Substitutions in a minibinder against ribulose-phosphate 3-epimerase

A loop histidine, touched by side chains from two binder helices, is the landmark of this site on ribulose-phosphate 3-epimerase from Treponema pallidum. All structures and outcomes here are computed predictions, and none has been tested at the bench.

Target sequence: MERSFTLAPSLLSADFSALDRALVYLEAHGAQWVHLDVMDGHFVPNLTFGAPVLRCLRSKTHLPFDVHLMVSRPADLIEDFVQAGADFLTFHIEAEVHAHRLIHAIRGRGVKVGISLVPSTPVAALSEVLPFVDLVLVMTVNPGFSGQQMIAHCLSKVSALVQMRTERGYSYMISVDGGIDCRTLPQALDAGADVIVSGSAFFSGTLRSLLCKDSSGA

Starting binder, 92 residues: GPGRLISVAEARRAIAALLGRIGREWKRVRKRLSGEIRRETSAEIKRVARRMAPYLLRRADEGELTAAALAKVLATHRRRFRRIMADALRRQ

The two are predicted to dock like this:
Amino acid sequence: MERSFTLAPSLLSADFSALDRALVYLEAHGAQWVHLDVMDGHFVPNLTFGAPVLRCLRSKTHLPFDVHLMVSRPADLIEDFVQAGADFLTFHIEAEVHAHRLIHAIRGRGVKVGISLVPSTPVAALSEVLPFVDLVLVMTVNPGFSGQQMIAHCLSKVSALVQMRTERGYSYMISVDGGIDCRTLPQALDAGADVIVSGSAFFSGTLRSLLCKDSSGA
Amino acid sequence: GPGRLISVAEARRAIAALLGRIGREWKRVRKRLSGEIRRETSAEIKRVARRMAPYLLRRADEGELTAAALAKVLATHRRRFRRIMADALRRQ
């Protein structure tokens, strides 16, 4: 892989009536992970899908499932998503008062654990759990809908997480989700993002061509 | 060549060869891990194998697995297995 980051296109922007075709498109266009946005209508004002959909998709791709739980009771769902074949299971710090306990429950199942935060939540809210997570997902939009523009101020959280990781010897990956396109991708990478979640810009095809350019000569 | 289609039997042999190599590497690594890290790491290796193998066998059975695609998926997963073990050793 010549890329310095992981591309994780979100199925939220796919045609839900043809998700098997979406997976073929992802693999053909350089996807490294499949990002799966799970919404329960309570944590965010939208509903998407749950473990049954993942079970239908698991054998149709070899790619890791990067599951993002935008749900009010993430602890209730861990077993279902583990059994459905999640490779990363990310829950929101705002949804779980016992985040330390839930992180270790997920790790105990051999699944990579992520922690996410919405735009209004400061990085400081994560400080006690950062040593234990494999991934931190910085939302760069208010979660719940596709097609929003990036809130550029949120990239300061990415930079802060890079600094904390370096200073404290942590090993988590930093993922960004929300409003990533040809204009905002360089900003996210400059801030230090390791994983890029992209929806509509990925499926339109323009982001893919930019991602493959040789950056060594620029 | 790279467009040559891979049979189910050939895919099965290639999968077994990779998993055999990973199994031998895992046998050496697991001795250095605490019980908790060992169990977590073993579970993760199994999850990766369970997504890779059925996918390749399905593509071969459908007549859609090329030699180039097989090589790419196997190389990707070889790196992934080794990263899993390296991460476990760092946690130890």
């Amino acid at each position: 892989m010549e890329r310095s980051f992981t591309l994780a296109p979100s199925l939220l922007s796919a045609d839900f009536s043809a998700l098997d075709r979406a997976l073929v498109y992802l693999e053909a266009h350089g996807a490294q992970w499949v990002h799966l946005d799970v919404m329960d209508g309570h944590f965010v004002p939208n509903l998407t899908f749950g473990a049954p959909v993942l079970r239908c998709l698991r054998s149709k791709t070899h790619l890791p499932f990067d599951v993002h739980l935008m749900v009010s009771r993430p602890a209730d769902l861990i077993e279902d998503f583990v059994q459905a074949g999640a490779d990363f299971l990310t829950f929101h710090i705002e949804a779980e008062v016992h985040a330390h306990r839930l992180i270790h429950a997920i790790r105990g199942r051999g699944v990579k654990v992520g922690i996410s935060l919405v735009p209004s939540t400061p990085v400081a809210a994560l400080s006690e759990v950062l040593p234990f997570v494999d991934l931190v997902l910085v939302m760069t939009v208010n979660p719940g809908f596709s097609g929003q523009q990036m809130i550029a101020h949120c990239l300061s959280k990415v930079s802060a997480l890079v600094q904390m990781r370096t200073e404290r010897g942590y090993s988590y990956m930093i993922s960004v989700d929300g409003g990533i396109d040809c204009r905002t991708l360089p900003q996210a990478l400059d801030a230090g993002a390791d994983v890029i979640v992209s929806g509509s810009a990925f499926f339109s095809g323009t982001l893919r061509s930019l991602l493959c350019k040789d950056s060594s000569g620029a | 060549g790279p467009g040559r289609l891979i049979s189910v039997a050939e895919a099965r042999r290639a999968i077994a060869a990779l998993l055999g190599r990973i199994g031998r590497e895992w046998k050496r690594v697991r001795k250095r891990l605490s019980g908790e890290i060992r169990r977590e790491t073993s579970a993760e290796i199994k999850r990766v194998a369970r997504r890779m193998a059925p996918y390749l066998l399905r593509r071969a059975d459908e007549g859609e697995l090329t030699a180039a695609a097989l090589a790419k998926v196997l190389a990707t997963h070889r790196r992934r297995f080794r990263r899993i073990m390296a991460d476990a050793l760092r946690r130890q």

The histidine is target His62, and around it lie binder Arg51 and Tyr55 from helix 2 and Val73 and His77 from helix 3. Earlier in helix 2, binder Glu40, Glu44 and Arg47 face a second patch, target Arg107 to Lys112, where a helix runs through a loop into a strand. Each mutant is made from the current lead and compared with it, beginning with the starting design.

1. I37Q ranks worse than the starting design. Neither isoleucine nor glutamine at this helix 2 position keeps a lasting contact with the target. Nearby, binder Glu40 loses its packing against target Arg107, and binder Glu44 against target Gly110 and Lys112, although hydrogen bonds appear elsewhere. The effect looks indirect: perhaps the hydrophobic isoleucine helps position helix 2.

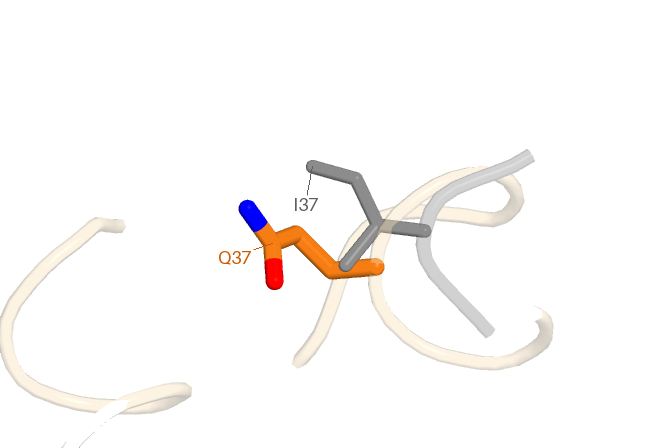
The I37Q site, with the old side chain gray and the new one orange; target residues, blue in close-ups, are too distant to appear here. The close-ups each come from a single predicted structure, whose polar contacts are dashed; only those that persist from model to model count as bonds in the text.

2. R47I+V73N gives a large predicted loss. In the current lead, binder Arg47 hydrogen-bonds to the backbone of target Val82 and Arg109 and rests on Val111, while binder Val73 lies against target His62. The mutant cannot be placed on the target with confidence, so its contacts are unknown. An isoleucine side chain cannot donate hydrogen bonds, and asparagine makes a nonpolar contact polar, but the share of each in the loss is unresolved.

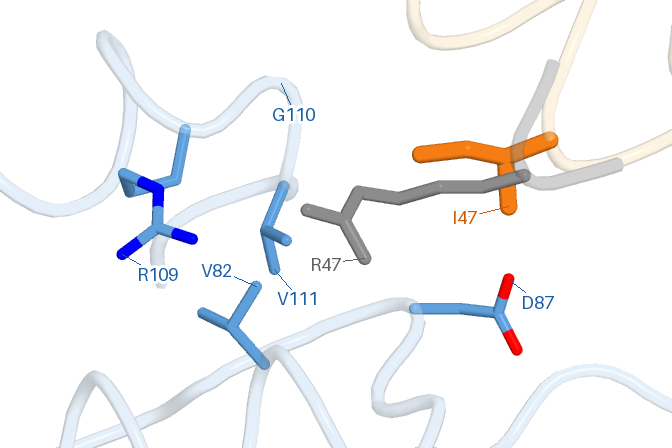
R47I, shown with target Val82, Asp87, Arg109, Gly110 and Val111.

3. With E40D, predicted binding is reduced. Binder Glu40 lies against target Arg107 and Gly108, whereas the shorter Asp40 trades that packing for a salt bridge to Arg107. Binder Glu36 also pairs with this arginine, but binder Glu44 and Arg47 lose packing on the adjoining target loop. Surface salt bridges compete with water, and here they apparently do not repay the lost fit.

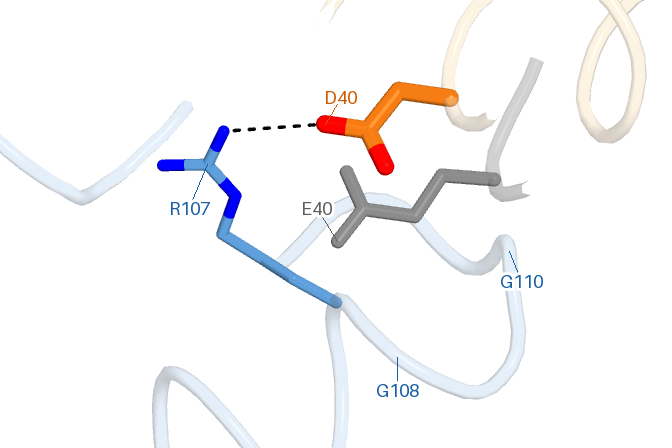
E40D beside target Arg107, Gly108 and Gly110.

4. E25A leaves predicted binding essentially unchanged. Position 25 is in binder helix 1, and neither side chain engages the target steadily. Binder Arg47 loses its packing on target Val111 at no evident cost. The substitution is not carried forward.

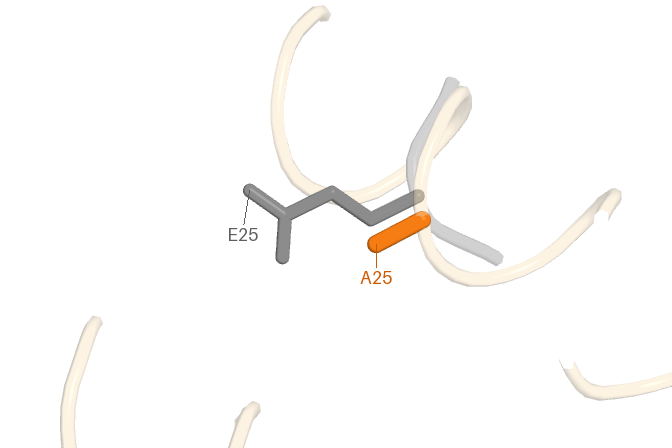
The E25A site, with no target residue near enough to draw.

5. For E44Q, the predicted effect is neutral. Binder Glu44 touches target Gly110 and Lys112 and forms a salt bridge with the lysine, while uncharged Gln44 keeps only the glycine contact. Binder Arg51 also leaves target His62 and Pro64. New contacts may compensate: binder Arg39 bonds to the backbone of target Gly108, and binder Arg80 pairs with target Asp87. The current lead keeps Glu44.

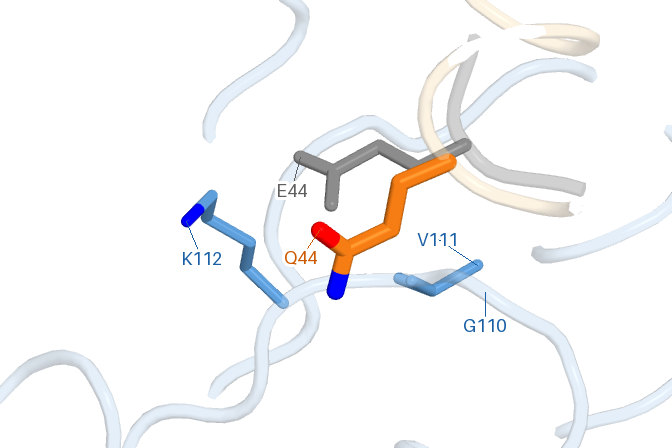
E44Q with target Gly110, Val111 and Lys112.

6. R58Y is inferior by the score. Binder Arg58, in helix 2, hydrogen-bonds to target Ser59 while sitting near the positive charge of target Lys60. Tyrosine removes that repulsion and leans on the lysine, but the hydrogen bond goes, as does packing by binder Glu44 at the other patch. These losses seem to outweigh the relief of charge.

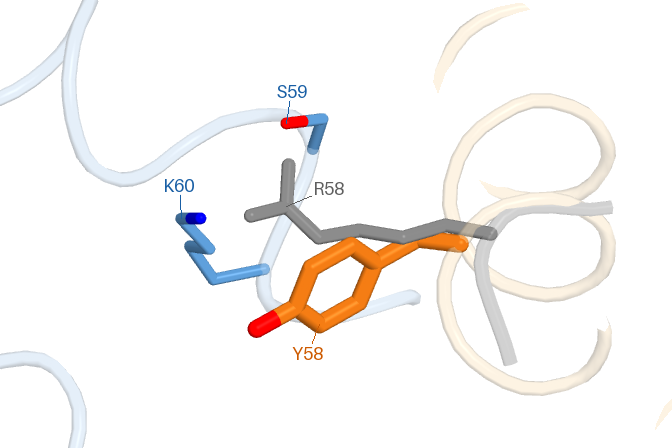
Binder R58Y next to target Ser59 and Lys60.

7. Y55K has a negative predicted effect. Binder Tyr55 spreads over target Lys60, Thr61 and His62 and hydrogen-bonds to target Glu27. Lysine still touches His62 and bonds to the backbone of target Arg58 and Thr61, but brings its charge close to that arginine. Binder Arg51 also loses its hold on target His62 and Pro64. A broad, neutral ring probably suits this basic stretch better than another cation.

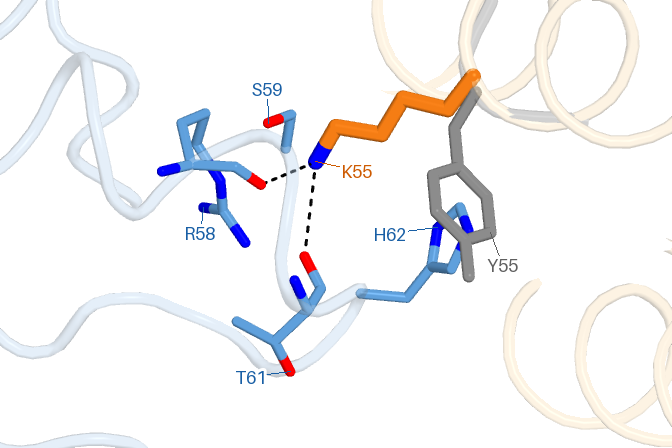
Y55K, with the old binder overlaid on the new pose, near target Arg58, Ser59, Thr61 and His62.

8. G20S ranks about level with the current lead. Neither residue at this helix 1 position has a stable target contact. Binder Arg51 loses packing on target His62 and Pro64, which suggests that this packing is dispensable. Gly20 stays.

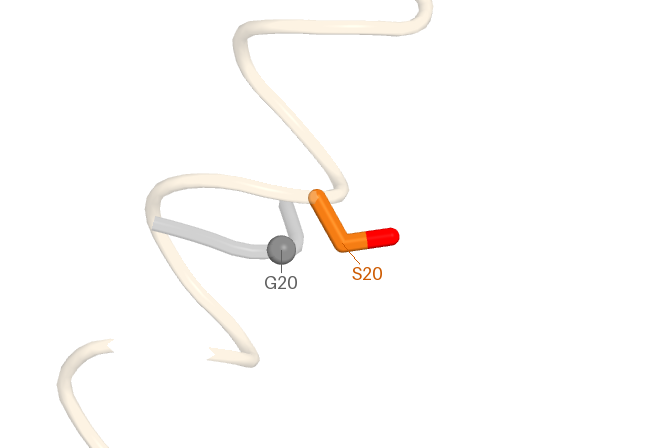
The G20S site, with no target residue within drawing range.

9. R47L produces a predicted loss. Leucine reaches target Gly110 but cannot replace the arginine's hydrogen bonds to the backbone of target Val82 and Arg109. Binder Arg51 shifts from target His62 and Pro64 to Gly85 and Ala86. With position 47 now changed alone, the likely reading is that the target backbone here favors a long hydrogen-bond donor over a hydrocarbon.

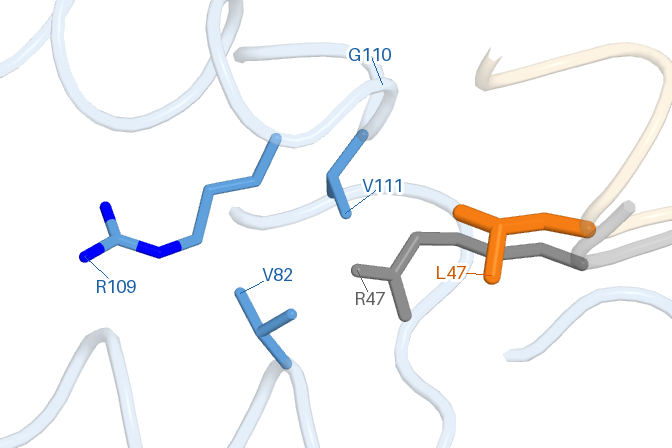
R47L among target Val82, Arg109, Gly110 and Val111.

10. E40Q+A43L produces a predicted gain and becomes the current lead. Binder Gln40 has glutamate's length and preserves the packing on target Arg107 and Gly108 that aspartate gives up. A turn along helix 2, binder Ala43 only grazes target Arg109 and Gly110, and Leu43 extends this light contact to Gly108. Binder Arg39 gains a hydrogen bond to the backbone of that glycine. A closer fit around the end of the target helix is plausible, though neither substitution can be credited alone.

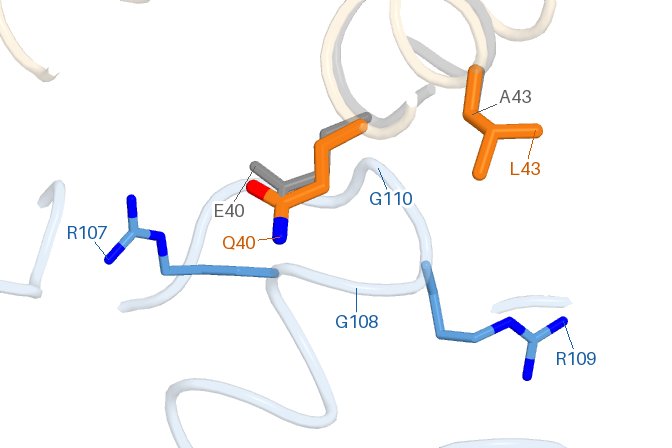
E40Q+A43L facing target Arg107, Gly108, Arg109 and Gly110.

11. With T76I, predicted binding is slightly improved, and the substitution is kept. Binder Thr76, in helix 3, has no persistent target contact, whereas isoleucine just brushes target His62. Binder Arg51 gains packing on target Pro64 and Asp87, and binder Arg58 on target Lys60. A little more nonpolar surface beside the histidine may account for the small gain.

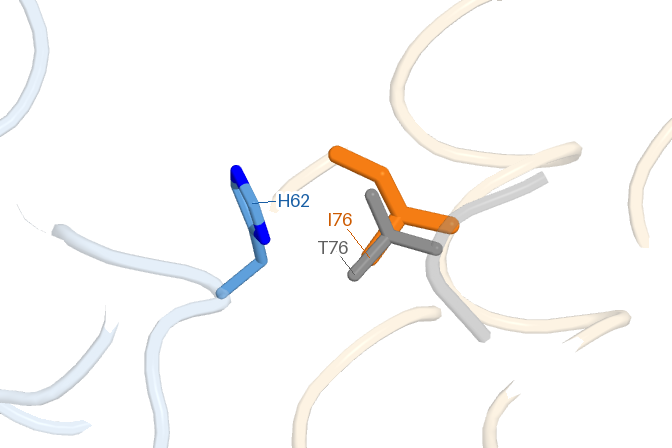
T76I near target His62.

12. R39S+V73H ranks far worse than the current lead. Serine, in helix 2, loses the bond from binder Arg39 to the backbone of target Gly108. Binder His73 still touches target His62, as valine does, but packing by binder Arg47, Arg51 and Arg58 thins. The larger, more polar ring may fit poorly, or the missing bond may matter; this mutant cannot separate the two.

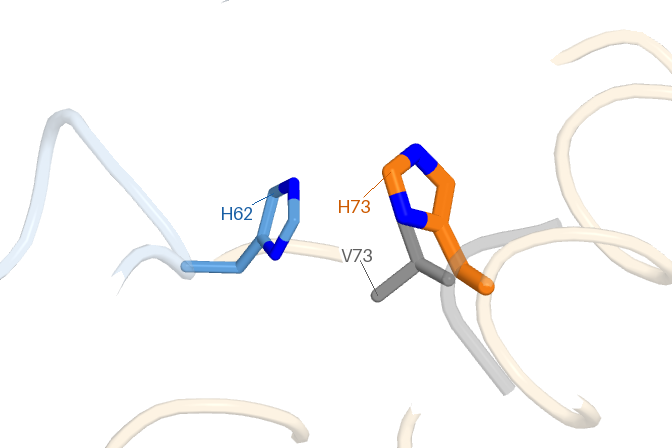
V73H alongside target His62.

13. L43N reduces predicted binding. In the current lead, binder Leu43 rests against target Arg109. Asparagine keeps this contact and adds a hydrogen bond to the backbone of target Gly108. However, binder Arg47 gives up its backbone bonds to target Val82 and Arg109 and pairs with target Asp87 instead. The new polar contact may come at the price of displacing a more valuable neighbor.

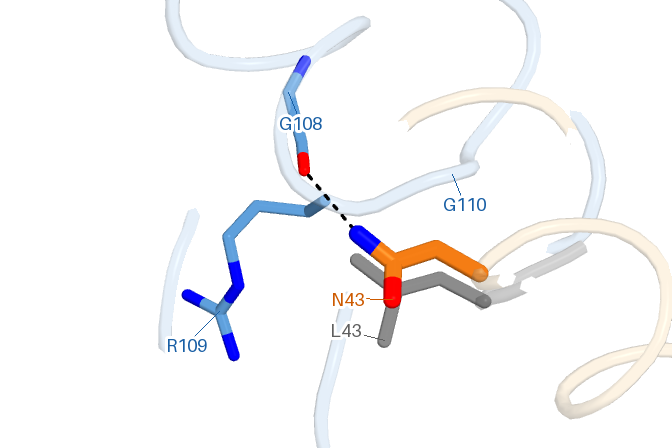
L43N with target Gly108, Arg109 and Gly110.

14. P54E is superior by the score and joins the current lead. Binder Pro54 only skims target Ser59, and Glu54 holds no regular contact, so direct interactions do not explain the gain. Replacing proline may regularize helix 2, where glutamate could also pair with nearby binder arginines. Across the interface, binder Arg47 switches a backbone bond from target Arg109 to Ala86, binder Glu44 regains target Gly110, binder Arg80 forms a salt bridge with target Asp87, and binder Arg51 leaves target His62.

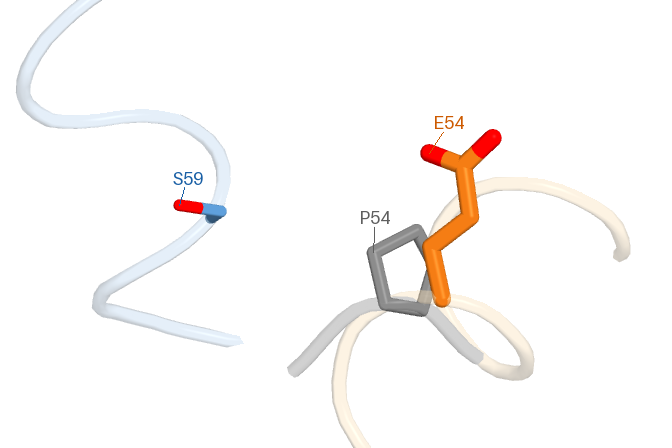
P54E beside target Ser59.

15. E44Q, repeated on the current lead, ranks worse. Glutamine again keeps target Gly110 and loses both packing and the salt bridge with target Lys112. Added contacts, including a hydrogen bond from binder Tyr55 to target Glu27, do not make up the difference. The binder Arg39 and Arg80 contacts that appear in mutant 5 are already present here, which may be why the same substitution now has a cost.

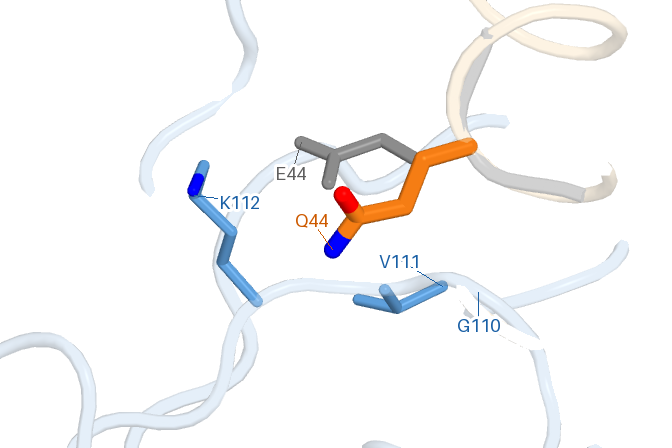
E44Q in this background, with target Gly110, Val111 and Lys112.

The best design is mutant 14, which carries E40Q+A43L+P54E+T76I. It ranks far better than the starting design, and its interface is predicted with confidence.

Final sequence: GPGRLISVAEARRAIAALLGRIGREWKRVRKRLSGEIRRQTSLEIKRVARRMAEYLLRRADEGELTAAALAKVLAIHRRRFRRIMADALRRQ

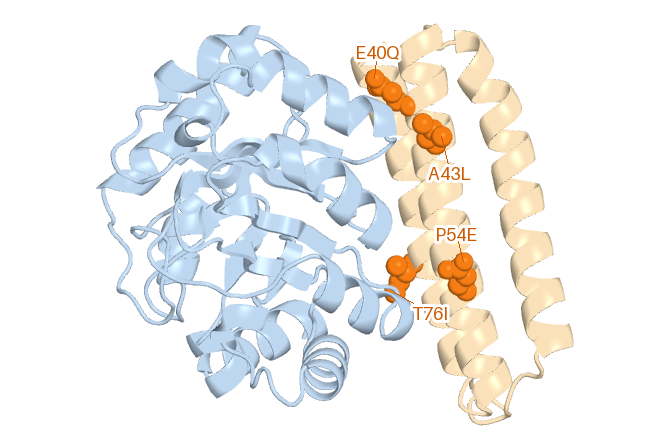
The whole final complex, with the target pale blue, the binder pale orange and side chains that differ from the start as orange spheres.

For this target, the predictions favor a binder whose helix 2 spans both patches. Toward target Arg107 to Lys112, they favor arginine at binder position 47 to bond to the target backbone, and glutamate at 44 to pair with Lys112, though the value of that charge depends on the background. Binder Gln40 and Leu43 are favored as a pair, with Arg39 bonding to target Gly108.

Around target His62, the preferred binder surface is aromatic or nonpolar: Tyr55, Val73 and, marginally, Ile76, alongside the untested His77. In the final model, binder Arg51 and Arg80 pair with target Asp87, binder Asp87 with target Lys112, and binder Arg91 with target Asp134, although no mutant tests these binder positions. Within helix 2, glutamate is preferred to proline at 54, and isoleucine to glutamine at 37.

The predictions argue against a branched hydrocarbon at binder position 47, aspartate at 40, asparagine at 43, lysine at 55 and tyrosine at 58. Polar replacements for Val73 also deserve caution, since both mutants carrying one show large predicted losses, though each includes a second substitution.